Reshaping a Nanobody Surface Against an ATP Synthase Epsilon Subunit

The site poses a mixed chemical problem. Three acidic residues of the target, Asp16, Asp17 and Asp18, run side by side next to greasy, aromatic Phe14 and Phe15. Nearby lie the rings of target Tyr58 and Tyr83, polar Gln53 and His54, and the positive charges of Lys4, Lys56 and Lys86. A binder has to answer charge, hydrogen-bonding groups and flat rings all at once.

The target is ATP synthase F1 subunit epsilon from an unclassified Spiroplasma, and the chain shown may be only one domain of it. Every structure and every outcome here is computed, not measured, so a "gain" or "loss" in binding is a prediction.

Target sequence: MSIKLKIITPLEIFFDDDVEIVTVKTTEGYIGILEQHIPIVANLEIAQMFVKQHKKTYKLLISSGILYSTKKEVKILTDYIEYDDKAKDHLLQLAKDRHTKMTNF

The binder is a nanobody, which meets its target through three loops, CDR1 to CDR3. Numbering runs sequentially along each chain, not by an antibody scheme.

Starting nanobody: QVQLVESGGGLVQPRGSLRLSCAASGFVDSIFAMSWYRQAPGKEREMVSTIWGSSGRTNYSDSVKGRFTISRDNAKNTVYLHMNSLKPEDTAVYYCNARAEYESPWGQGTQVTVSS

Folding the sequences together gives this model.
Amino acid sequence: MSIKLKIITPLEIFFDDDVEIVTVKTTEGYIGILEQHIPIVANLEIAQMFVKQHKKTYKLLISSGILYSTKKEVKILTDYIEYDDKAKDHLLQLAKDRHTKMTNF
Amino acid sequence: QVQLVESGGGLVQPRGSLRLSCAASGFVDSIFAMSWYRQAPGKEREMVSTIWGSSGRTNYSDSVKGRFTISRDNAKNTVYLHMNSLKPEDTAVYYCNARAEYESPWGQGTQVTVSS
Repeated sequence: MSIKLKIITPLEIFFDDDVEIVTVKTTEGYIGILEQHIPIVANLEIAQMFVKQHKKTYKLLISSGILYSTKKEVKILTDYIEYDDKAKDHLLQLAKDRHTKMTNF
Repeated sequence: QVQLVESGGGLVQPRGSLRLSCAASGFVDSIFAMSWYRQAPGKEREMVSTIWGSSGRTNYSDSVKGRFTISRDNAKNTVYLHMNSLKPEDTAVYYCNARAEYESPWGQGTQVTVSS
């Protein structure tokens, strides 16, 4: 069973295929979304996300964004995303830096 | 590693048709999407079309919708771009790109020239 995942950046449709599980970090923690998941709207943190498709799990690095889903489709809007084979430690450091500033205020 | 080889480019008159081919070899099981991009002289490379590995879903840029069709032959690990109703604005080097688990290789490119 699968759910449609569509990831959109300002420049292109980054991903538009059927997947088994999408795992993302929201401001409330990591969640996994499968077919028939209850509809949600969530803010995404700068973090790794995971997409399971067939026998493989793909790791991506995503900037902040918005996720919304229905029972059959997950749509993610983000400014920046890449496959983790090209991920740079500086994006993770930027997310940590923003978190520290927010908690100090 | 994944290697990509394009073919099928050439000179064609306006309203003509061409079929480009992109043959993939190597770790082809790691590929989850294949795309065509193009680059005209003096312009940035732009996406033309993508086909996704699991669903076979396709996406097209607005400039080619209704005229171009991307398709895939899994037995040959080959992706095609069927270009119809060609315009001079379609003149460019066309590049094949694969998205794979650990790499995103490009082909060498094939020239398409549309002129009267």

In the starting model, binder Phe32 in CDR1 lies against target Phe15, Tyr58 and Tyr83. In CDR2, Trp52 covers target Phe14 to Asp17, Ser54 and Ser55 hydrogen-bond around Asp17, and Arg57 and Asn59 reach Asp16. In CDR3, Arg99 pairs with target Glu12 and Glu101 with Lys56. This is the first baseline; each mutant below is compared with the best design so far.

1. The first mutant puts tyrosine in place of Trp52 and lysine in place of Tyr102. Trp52 covers target Phe14, Phe15, Asp16 and Asp17, while Tyr102 only grazes target Asp85. The pair gives a predicted loss, and the baseline stays. The model finds no reliable placement for this mutant, so its contacts cannot be read. Tyrosine's smaller ring may cover the patch less well, but the two substitutions are not separated here.

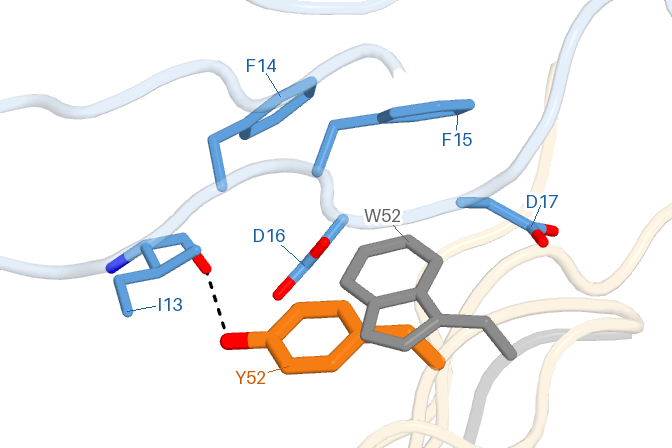
Tyrosine in place of Trp52, near target Phe14, Phe15, Asp16 and Asp17, with the old side chain gray, the new one orange and target residues blue. In every panel, a dashed line is a polar contact in that particular model; some don't hold up in repeat predictions, and the text doesn't count them.

2. Next, arginine takes the place of Phe32 and threonine the place of Ser54. Phe32 rests on target Phe15, Tyr58 and Tyr83; Ser54 hydrogen-bonds to target Asp17 through its backbone and to His54 through its side chain. Together they are predicted to be advantageous, and both carry forward. Arg32 keeps the two tyrosines but leaves Phe15. Thr54 keeps the backbone bond, and its side chain now bonds to target Asp17, Gln53 and His54. Threonine retains serine's hydroxyl and adds a methyl group, which may help, though the credit is shared.

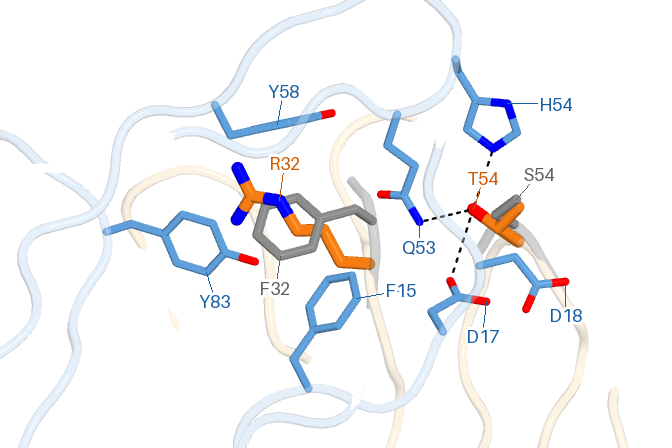
Threonine in place of Ser54 and arginine in place of Phe32, near target Asp17, His54, Tyr58 and Tyr83.

3. This mutant has lysine in place of Arg57 and aspartate in place of Glu101. Arg57 forms salt bridges with target Asp16 and Asp18, and Glu101 forms one with target Lys56. The double substitution is expected to hurt, so neither change is kept. Lys57 holds only Asp16, while Asp101 still pairs with Lys56. The likelier weak point is lysine, whose simpler charged group cannot share itself among acids as arginine's can.

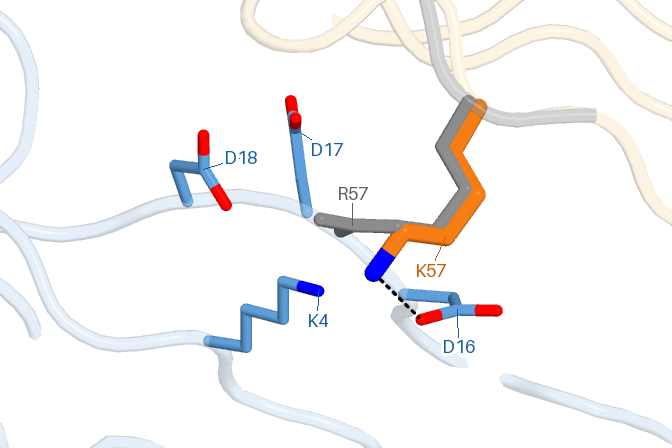
Lysine in place of Arg57, near target Lys4, Asp16, Asp17 and Asp18.

4. Isoleucine now stands in place of both Arg32 and Arg99. Arg32 lies against target Tyr58 and Tyr83; Arg99 pairs with target Glu12 and hydrogen-bonds to the backbone of Phe14. A large predicted loss follows, and the baseline is unchanged. No dependable pose emerges. Two positive charges vanish at once, one of them facing an acid, but this mutant cannot say which matters.

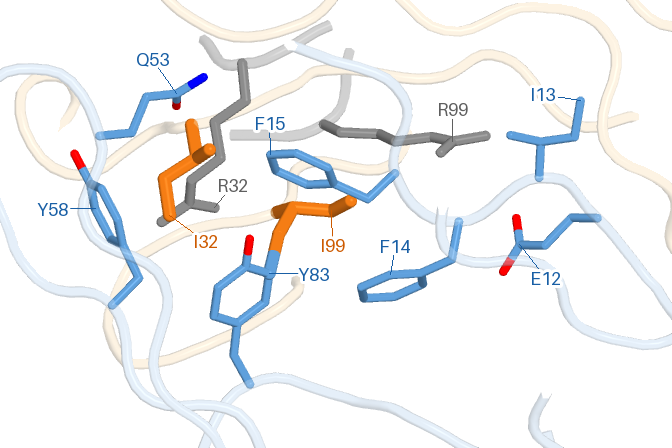
Isoleucine in place of Arg99 and Arg32, near target Glu12, Phe14, Tyr58 and Tyr83.

5. Here a single substitution, leucine in place of Arg99, tests the residue that pairs with target Glu12 and bonds to the backbone of Phe14. It is predicted to be badly damaging, and Arg99 remains. The model again gives no trustworthy interface. With nothing else changed, the loss belongs to this position: leucine has neither the charge to answer Glu12 nor a polar group to hydrogen-bond.

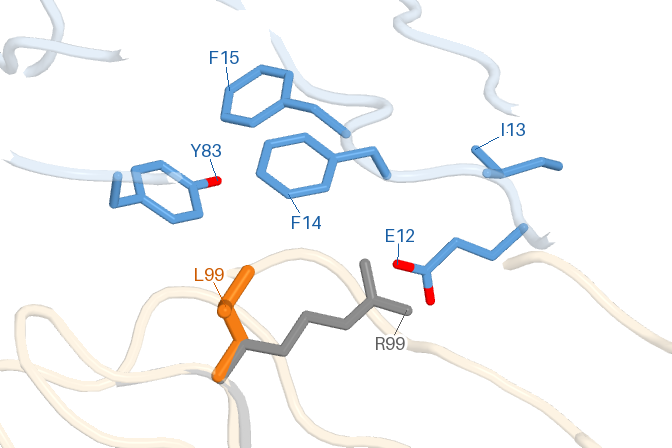
Leucine in place of Arg99, near target Glu12, Phe14 and Tyr83.

6. Leucine replaces Arg32 while asparagine replaces Ser55. Arg32 sits on target Tyr58 and Tyr83, and Ser55 bonds to target Asp17 through both backbone and side chain. This combination is expected to hurt severely, leaving the baseline in place. Its pose is too uncertain to read. Asparagine is polar but bulkier than serine, and may crowd a tight spot; leucine's share is unknown at this point.

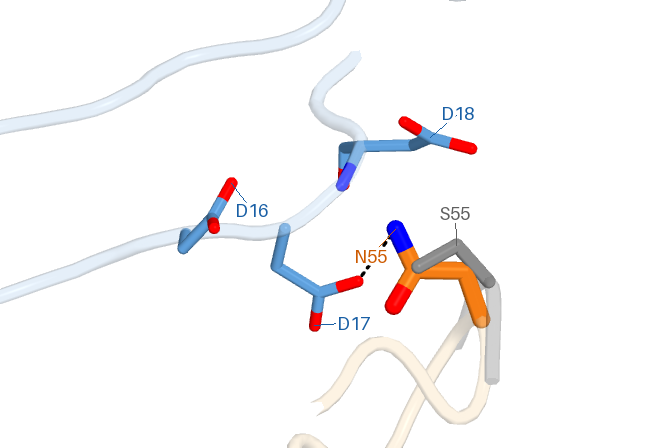
Asparagine in place of Ser55, near target Asp16, Asp17 and Asp18.

7. Leucine in place of Arg32 is now tried alone, where arginine lies across target Tyr58 and Tyr83. The model expects it to help, and Leu32 joins the baseline. It rests on Tyr58 only, while binder Gly53 gains a backbone hydrogen bond to target Asp17. An uncharged side chain probably suits a tyrosine ring without the cost of drawing a charge out of water. The result also shifts suspicion for the previous loss onto Asn55.

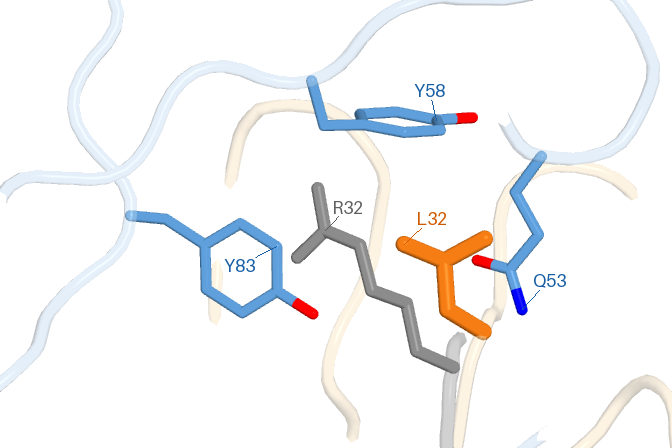
Leucine in place of Arg32, near target Gln53, Tyr58 and Tyr83.

8. Phenylalanine goes in place of Trp52 and serine in place of Gly53. Trp52 covers target Phe14 through Asp17; Gly53 offers its backbone bond to Asp17. The mutant shows a large predicted loss, and both old residues stay. Phe52 still reaches all four target residues, but Ser53 makes only faint contact with Asp17 and Gln53. Binder Asn59 loses its bond to target Asp16, and Glu101 its salt bridge with Lys56. Phenylalanine's smaller surface may contribute, but the pair hides the main cause.

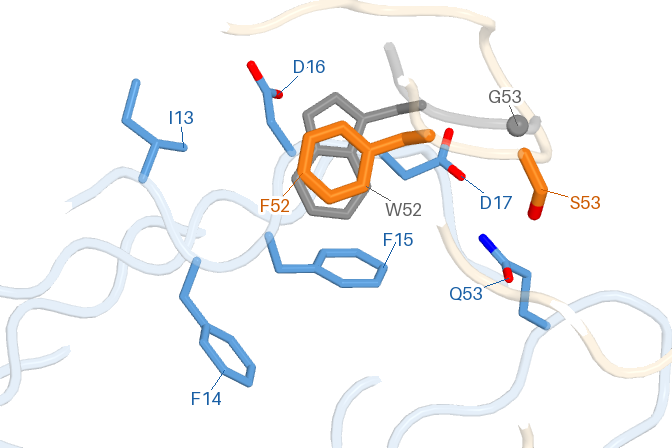
Phenylalanine in place of Trp52 and serine in place of Gly53, near target Phe14, Phe15, Asp16 and Asp17.

9. Asparagine returns in place of Ser55, this time with serine in place of Glu101. Ser55 bonds twice to target Asp17, and Glu101 pairs with target Lys56 while resting on Tyr58. The two are predicted to be strongly damaging together, so the baseline holds. No firm pose is available. Serine cannot supply the negative charge that Lys56 invites, and Asn55 again appears in a losing mutant.

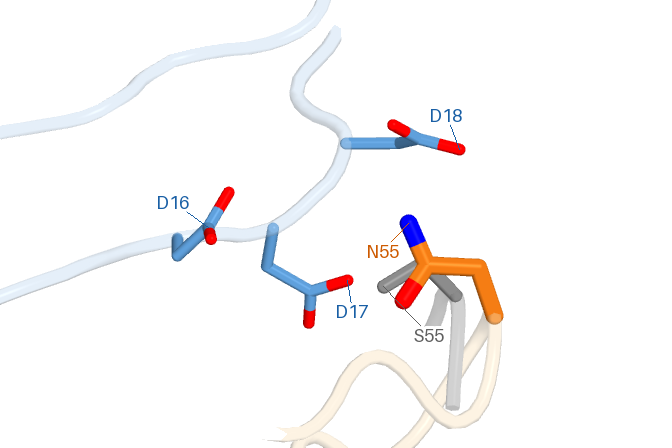
Asparagine in place of Ser55, laid onto the earlier design's pose, near target Asp16, Asp17 and Asp18.

10. Glycine in place of Thr54 comes with alanine in place of Glu101. Thr54 hydrogen-bonds to target Asp17, Gln53 and His54; Glu101 pairs with Lys56. The model forecasts a heavy loss, and neither substitution is adopted. The complex cannot be placed with confidence. Both replacements strip away polar groups that serve the baseline, a plausible reason, though the effects are not separated.

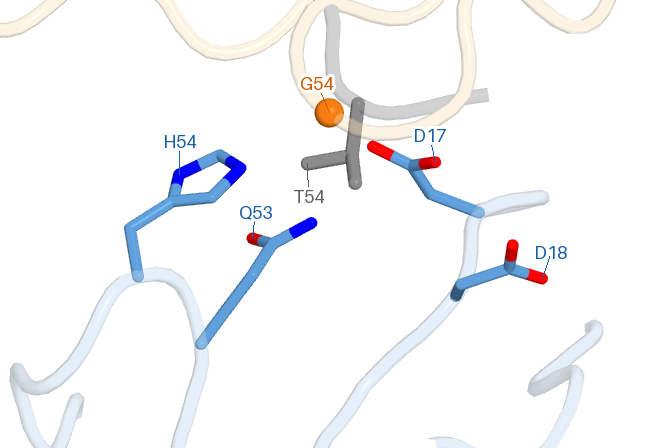
Glycine in place of Thr54, near target Asp17, Gln53 and His54.

11. Tyrosine in place of Trp52 is now made alone, against the tryptophan that covers target Phe14, Phe15, Asp16 and Asp17. It is expected to hurt badly, and Trp52 stays. The interface is not reliably modelled. This pins a large loss on the substitution itself: tyrosine is aromatic too, but has less surface to lay over the phenylalanines.

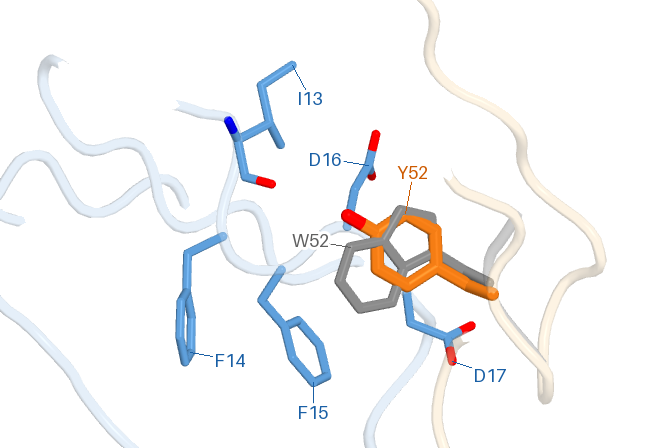
Tyrosine in place of Trp52, made alone, near target Phe14, Phe15, Asp16 and Asp17.

12. Phenylalanine goes in place of Leu32 and glutamine in place of Thr54. Leu32 rests on target Tyr58, and Thr54 bonds to Asp17, Gln53 and His54. Again the predicted loss is large, with the baseline kept. Phe32 touches both Tyr58 and Tyr83, and Gln54 still bonds to His54, but its side chain no longer bonds to Asp17 or Gln53. Binder Asp29 gains a backbone bond to target Lys56, whereas Glu101 loses its salt bridge there. That lost charge pairing may outweigh the added ring contact.

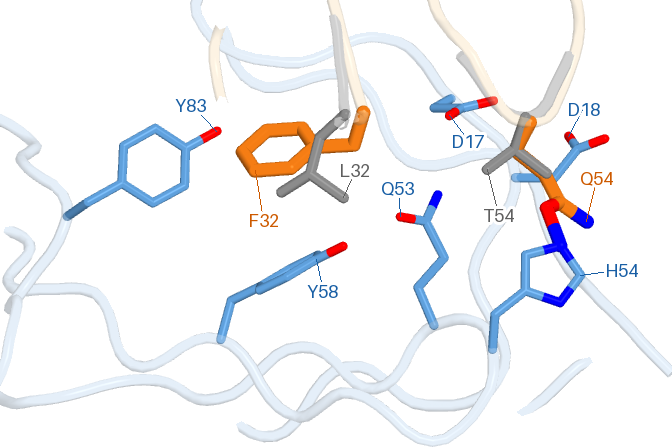
Glutamine in place of Thr54 and phenylalanine in place of Leu32, near target Asp17, His54, Tyr58 and Tyr83.

13. Lysine replaces Arg57 and valine replaces Asn59. Arg57 pairs with target Asp16 and Asp18 and bonds to the backbone of Asp17; Asn59 bonds to Asp16 and lies against Ile13. Together they are predicted to be highly damaging, and both are dropped. The model offers no clear pose. Valine cannot hydrogen-bond to Asp16, but lysine may be equally at fault.

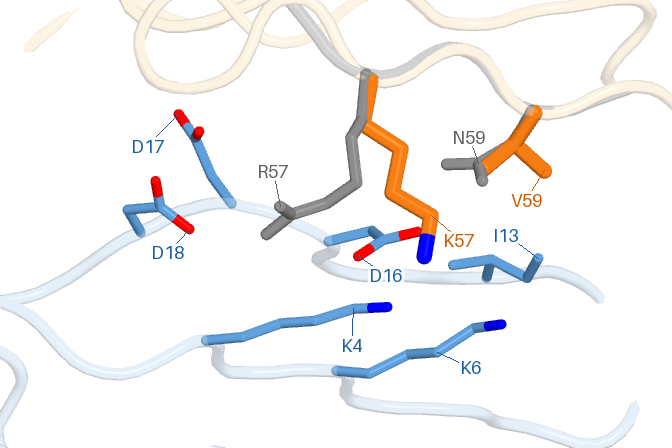
Lysine in place of Arg57 and valine in place of Asn59, laid onto the earlier design's pose, near target Ile13, Asp16, Asp17 and Asp18.

14. Lysine in place of Arg57 is tested by itself, with the same acidic contacts at stake. A large predicted loss results, so Arg57 remains. Its new contacts cannot be judged. Positive charge alone seems insufficient here: arginine's broader charged group can serve several acidic neighbors, and lysine's is less able to.

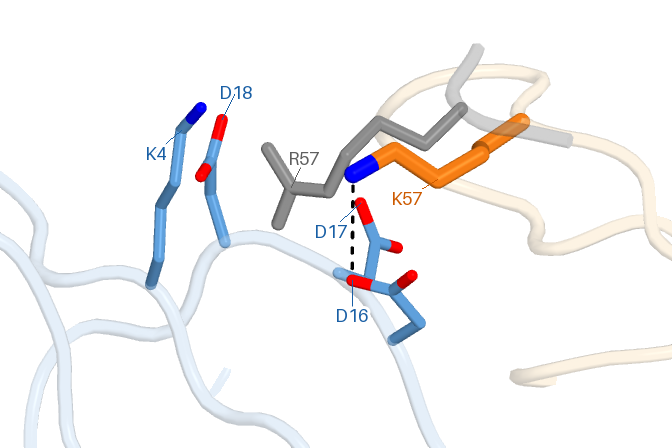
Lysine in place of Arg57, made alone, near target Lys4, Asp16, Asp17 and Asp18.

15. Serine takes the place of Leu32, and histidine that of Thr54. The old residues rest on target Tyr58 and bond to Asp17, Gln53 and His54 respectively. The pair is expected to hurt greatly; the baseline survives. Ser32 still touches Tyr58, His54 of the binder still bonds to His54 of the target, and binder Ser30 gains a backbone bond to Tyr58. However, Trp52 leaves target Phe14, and Gly53 and Asn59 lose their bonds to Asp17 and Asp16. Bulkier histidine may disturb the loop.

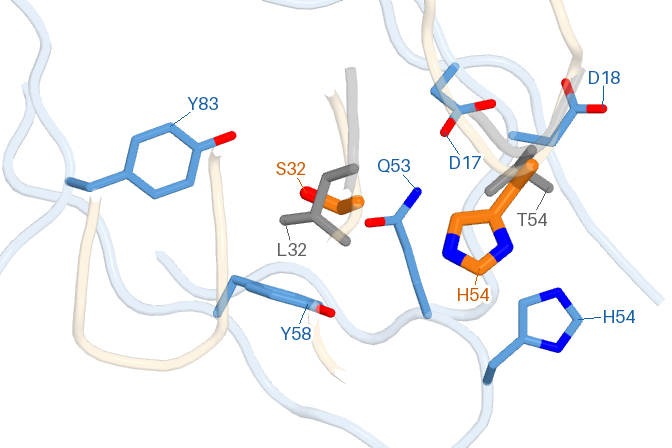
Histidine in place of Thr54 and serine in place of Leu32, near target Asp17, Gln53, His54 and Tyr58.

16. Glutamate goes in place of Gly53, with asparagine in place of Ser55; both old residues bond to target Asp17. The mutant is predicted to be severely damaging, and nothing carries over. No usable pose appears. Glutamate brings negative charge toward an acidic stretch, a likely source of repulsion, although Asn55 may share the blame.

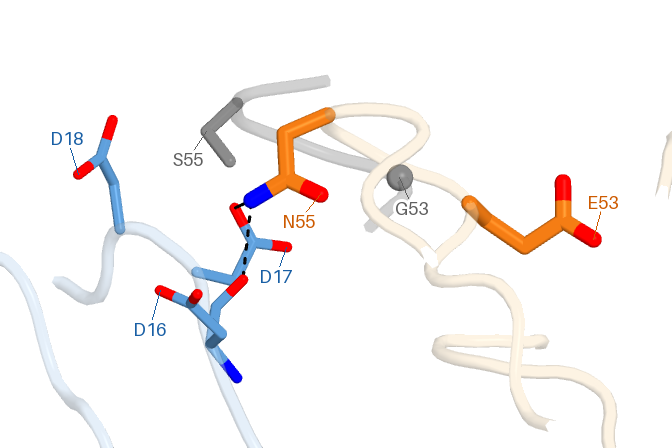
Asparagine in place of Ser55 and glutamate in place of Gly53, near target Asp16, Asp17 and Asp18.

17. Serine replaces Leu32 again, now beside arginine in place of Glu101. Leu32 rests on target Tyr58; Glu101 pairs with Lys56. A predicted loss, smaller than the previous one, leaves the baseline as it is. Ser32 has only passing contact with Asp17 and Tyr83. Arg101 bonds to Gln53 and lies on both tyrosines, and binder Ala100 gains a backbone bond to target Lys86, but Gly53 loses its bond to Asp17. Arginine also swaps attraction to Lys56 for likely repulsion.

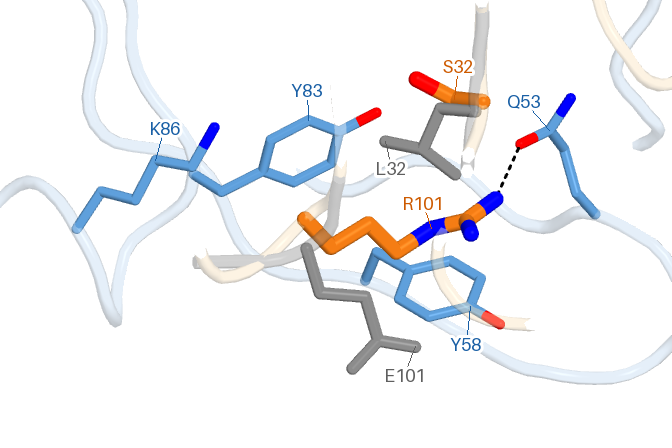
Arginine in place of Glu101 and serine in place of Leu32, with the old binder laid onto the new pose, near target Gln53, Tyr58, Tyr83 and Lys86.

18. Leucine in place of Thr54 is a single substitution at the residue that bonds to target Asp17, Gln53 and His54. It is predicted to be strongly damaging, and Thr54 is retained. Leu54 keeps the backbone bond to Asp17 and lies against Gln53 and His54, but its side chain can form no hydrogen bonds. Gly53 also loses its bond to Asp17. A greasy group among polar neighbors is the probable problem.

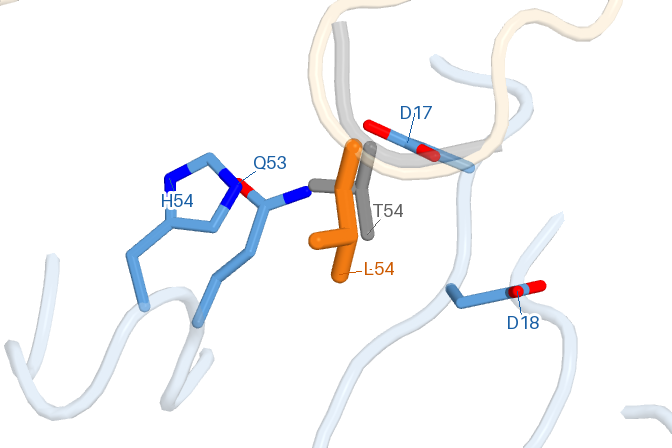
Leucine in place of Thr54, near target Asp17, Gln53 and His54.

19. Lysine goes in place of Arg99 and serine in place of Ala100. In the current baseline Arg99 lies against target Tyr83, and Ala100 has no steady contact. The pair brings a predicted gain, and both substitutions are kept. Lys99 hydrogen-bonds to the backbone of target Phe14, Ser100 bonds through its own backbone to Lys86, and binder Glu101 now also rests on Tyr83. Lysine preserves the positive charge near acidic Glu12, which may be why it succeeds where leucine fails; the two changes share the credit.

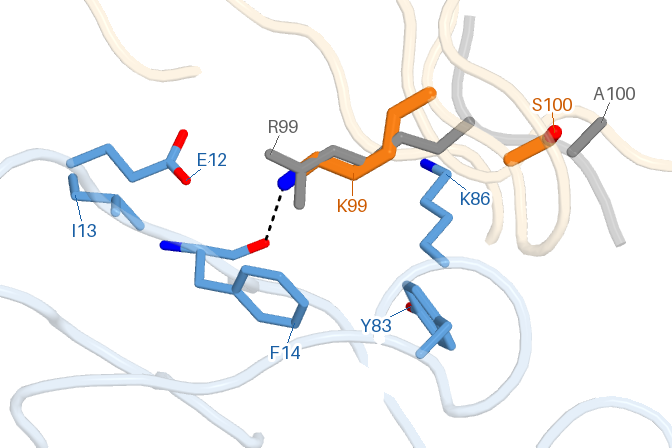
Lysine in place of Arg99 and serine in place of Ala100, near target Glu12, Phe14, Tyr83 and Lys86.

This last mutant is the best design overall, with a large predicted gain over the start. It carries Leu32, Thr54, Lys99 and Ser100.

Final nanobody: QVQLVESGGGLVQPRGSLRLSCAASGFVDSILAMSWYRQAPGKEREMVSTIWGTSGRTNYSDSVKGRFTISRDNAKNTVYLHMNSLKPEDTAVYYCNAKSEYESPWGQGTQVTVSS

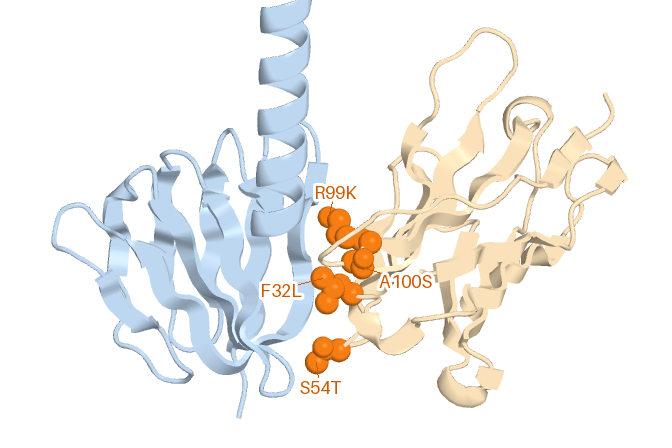
The whole final complex, with the target pale blue, the binder pale orange and the side chains that differ from the start shown as orange spheres.

What this target wants, as far as the predictions go, is a binder whose CDR2 does most of the work. They favor tryptophan at 52, broad enough to cover target Phe14 and Phe15; tyrosine alone loses heavily. They favor arginine at 57 to face the aspartates, since lysine alone also loses heavily. At 54 they favor threonine, small and able to hydrogen-bond; leucine fails alone, while glycine, glutamine and histidine fail only in pairs. Serine at 55 looks best left alone: asparagine loses in every pair, and one partner, Leu32, helps by itself. Gly53 and Asn59 both reach the aspartates, but their replacements are never tested singly.

Around the tyrosines, the predictions favor leucine at 32 over arginine; the other choices there are tested only in company. At 99 they favor a basic residue, with leucine clearly worse and lysine promising alongside Ser100. Glu101 matches target Lys56, and each replacement sits in a losing pair, so its importance is likely but unproven. The things to avoid are greasy side chains at 54 and 99, a smaller ring at 52, and, more tentatively, added negative charge beside the aspartates.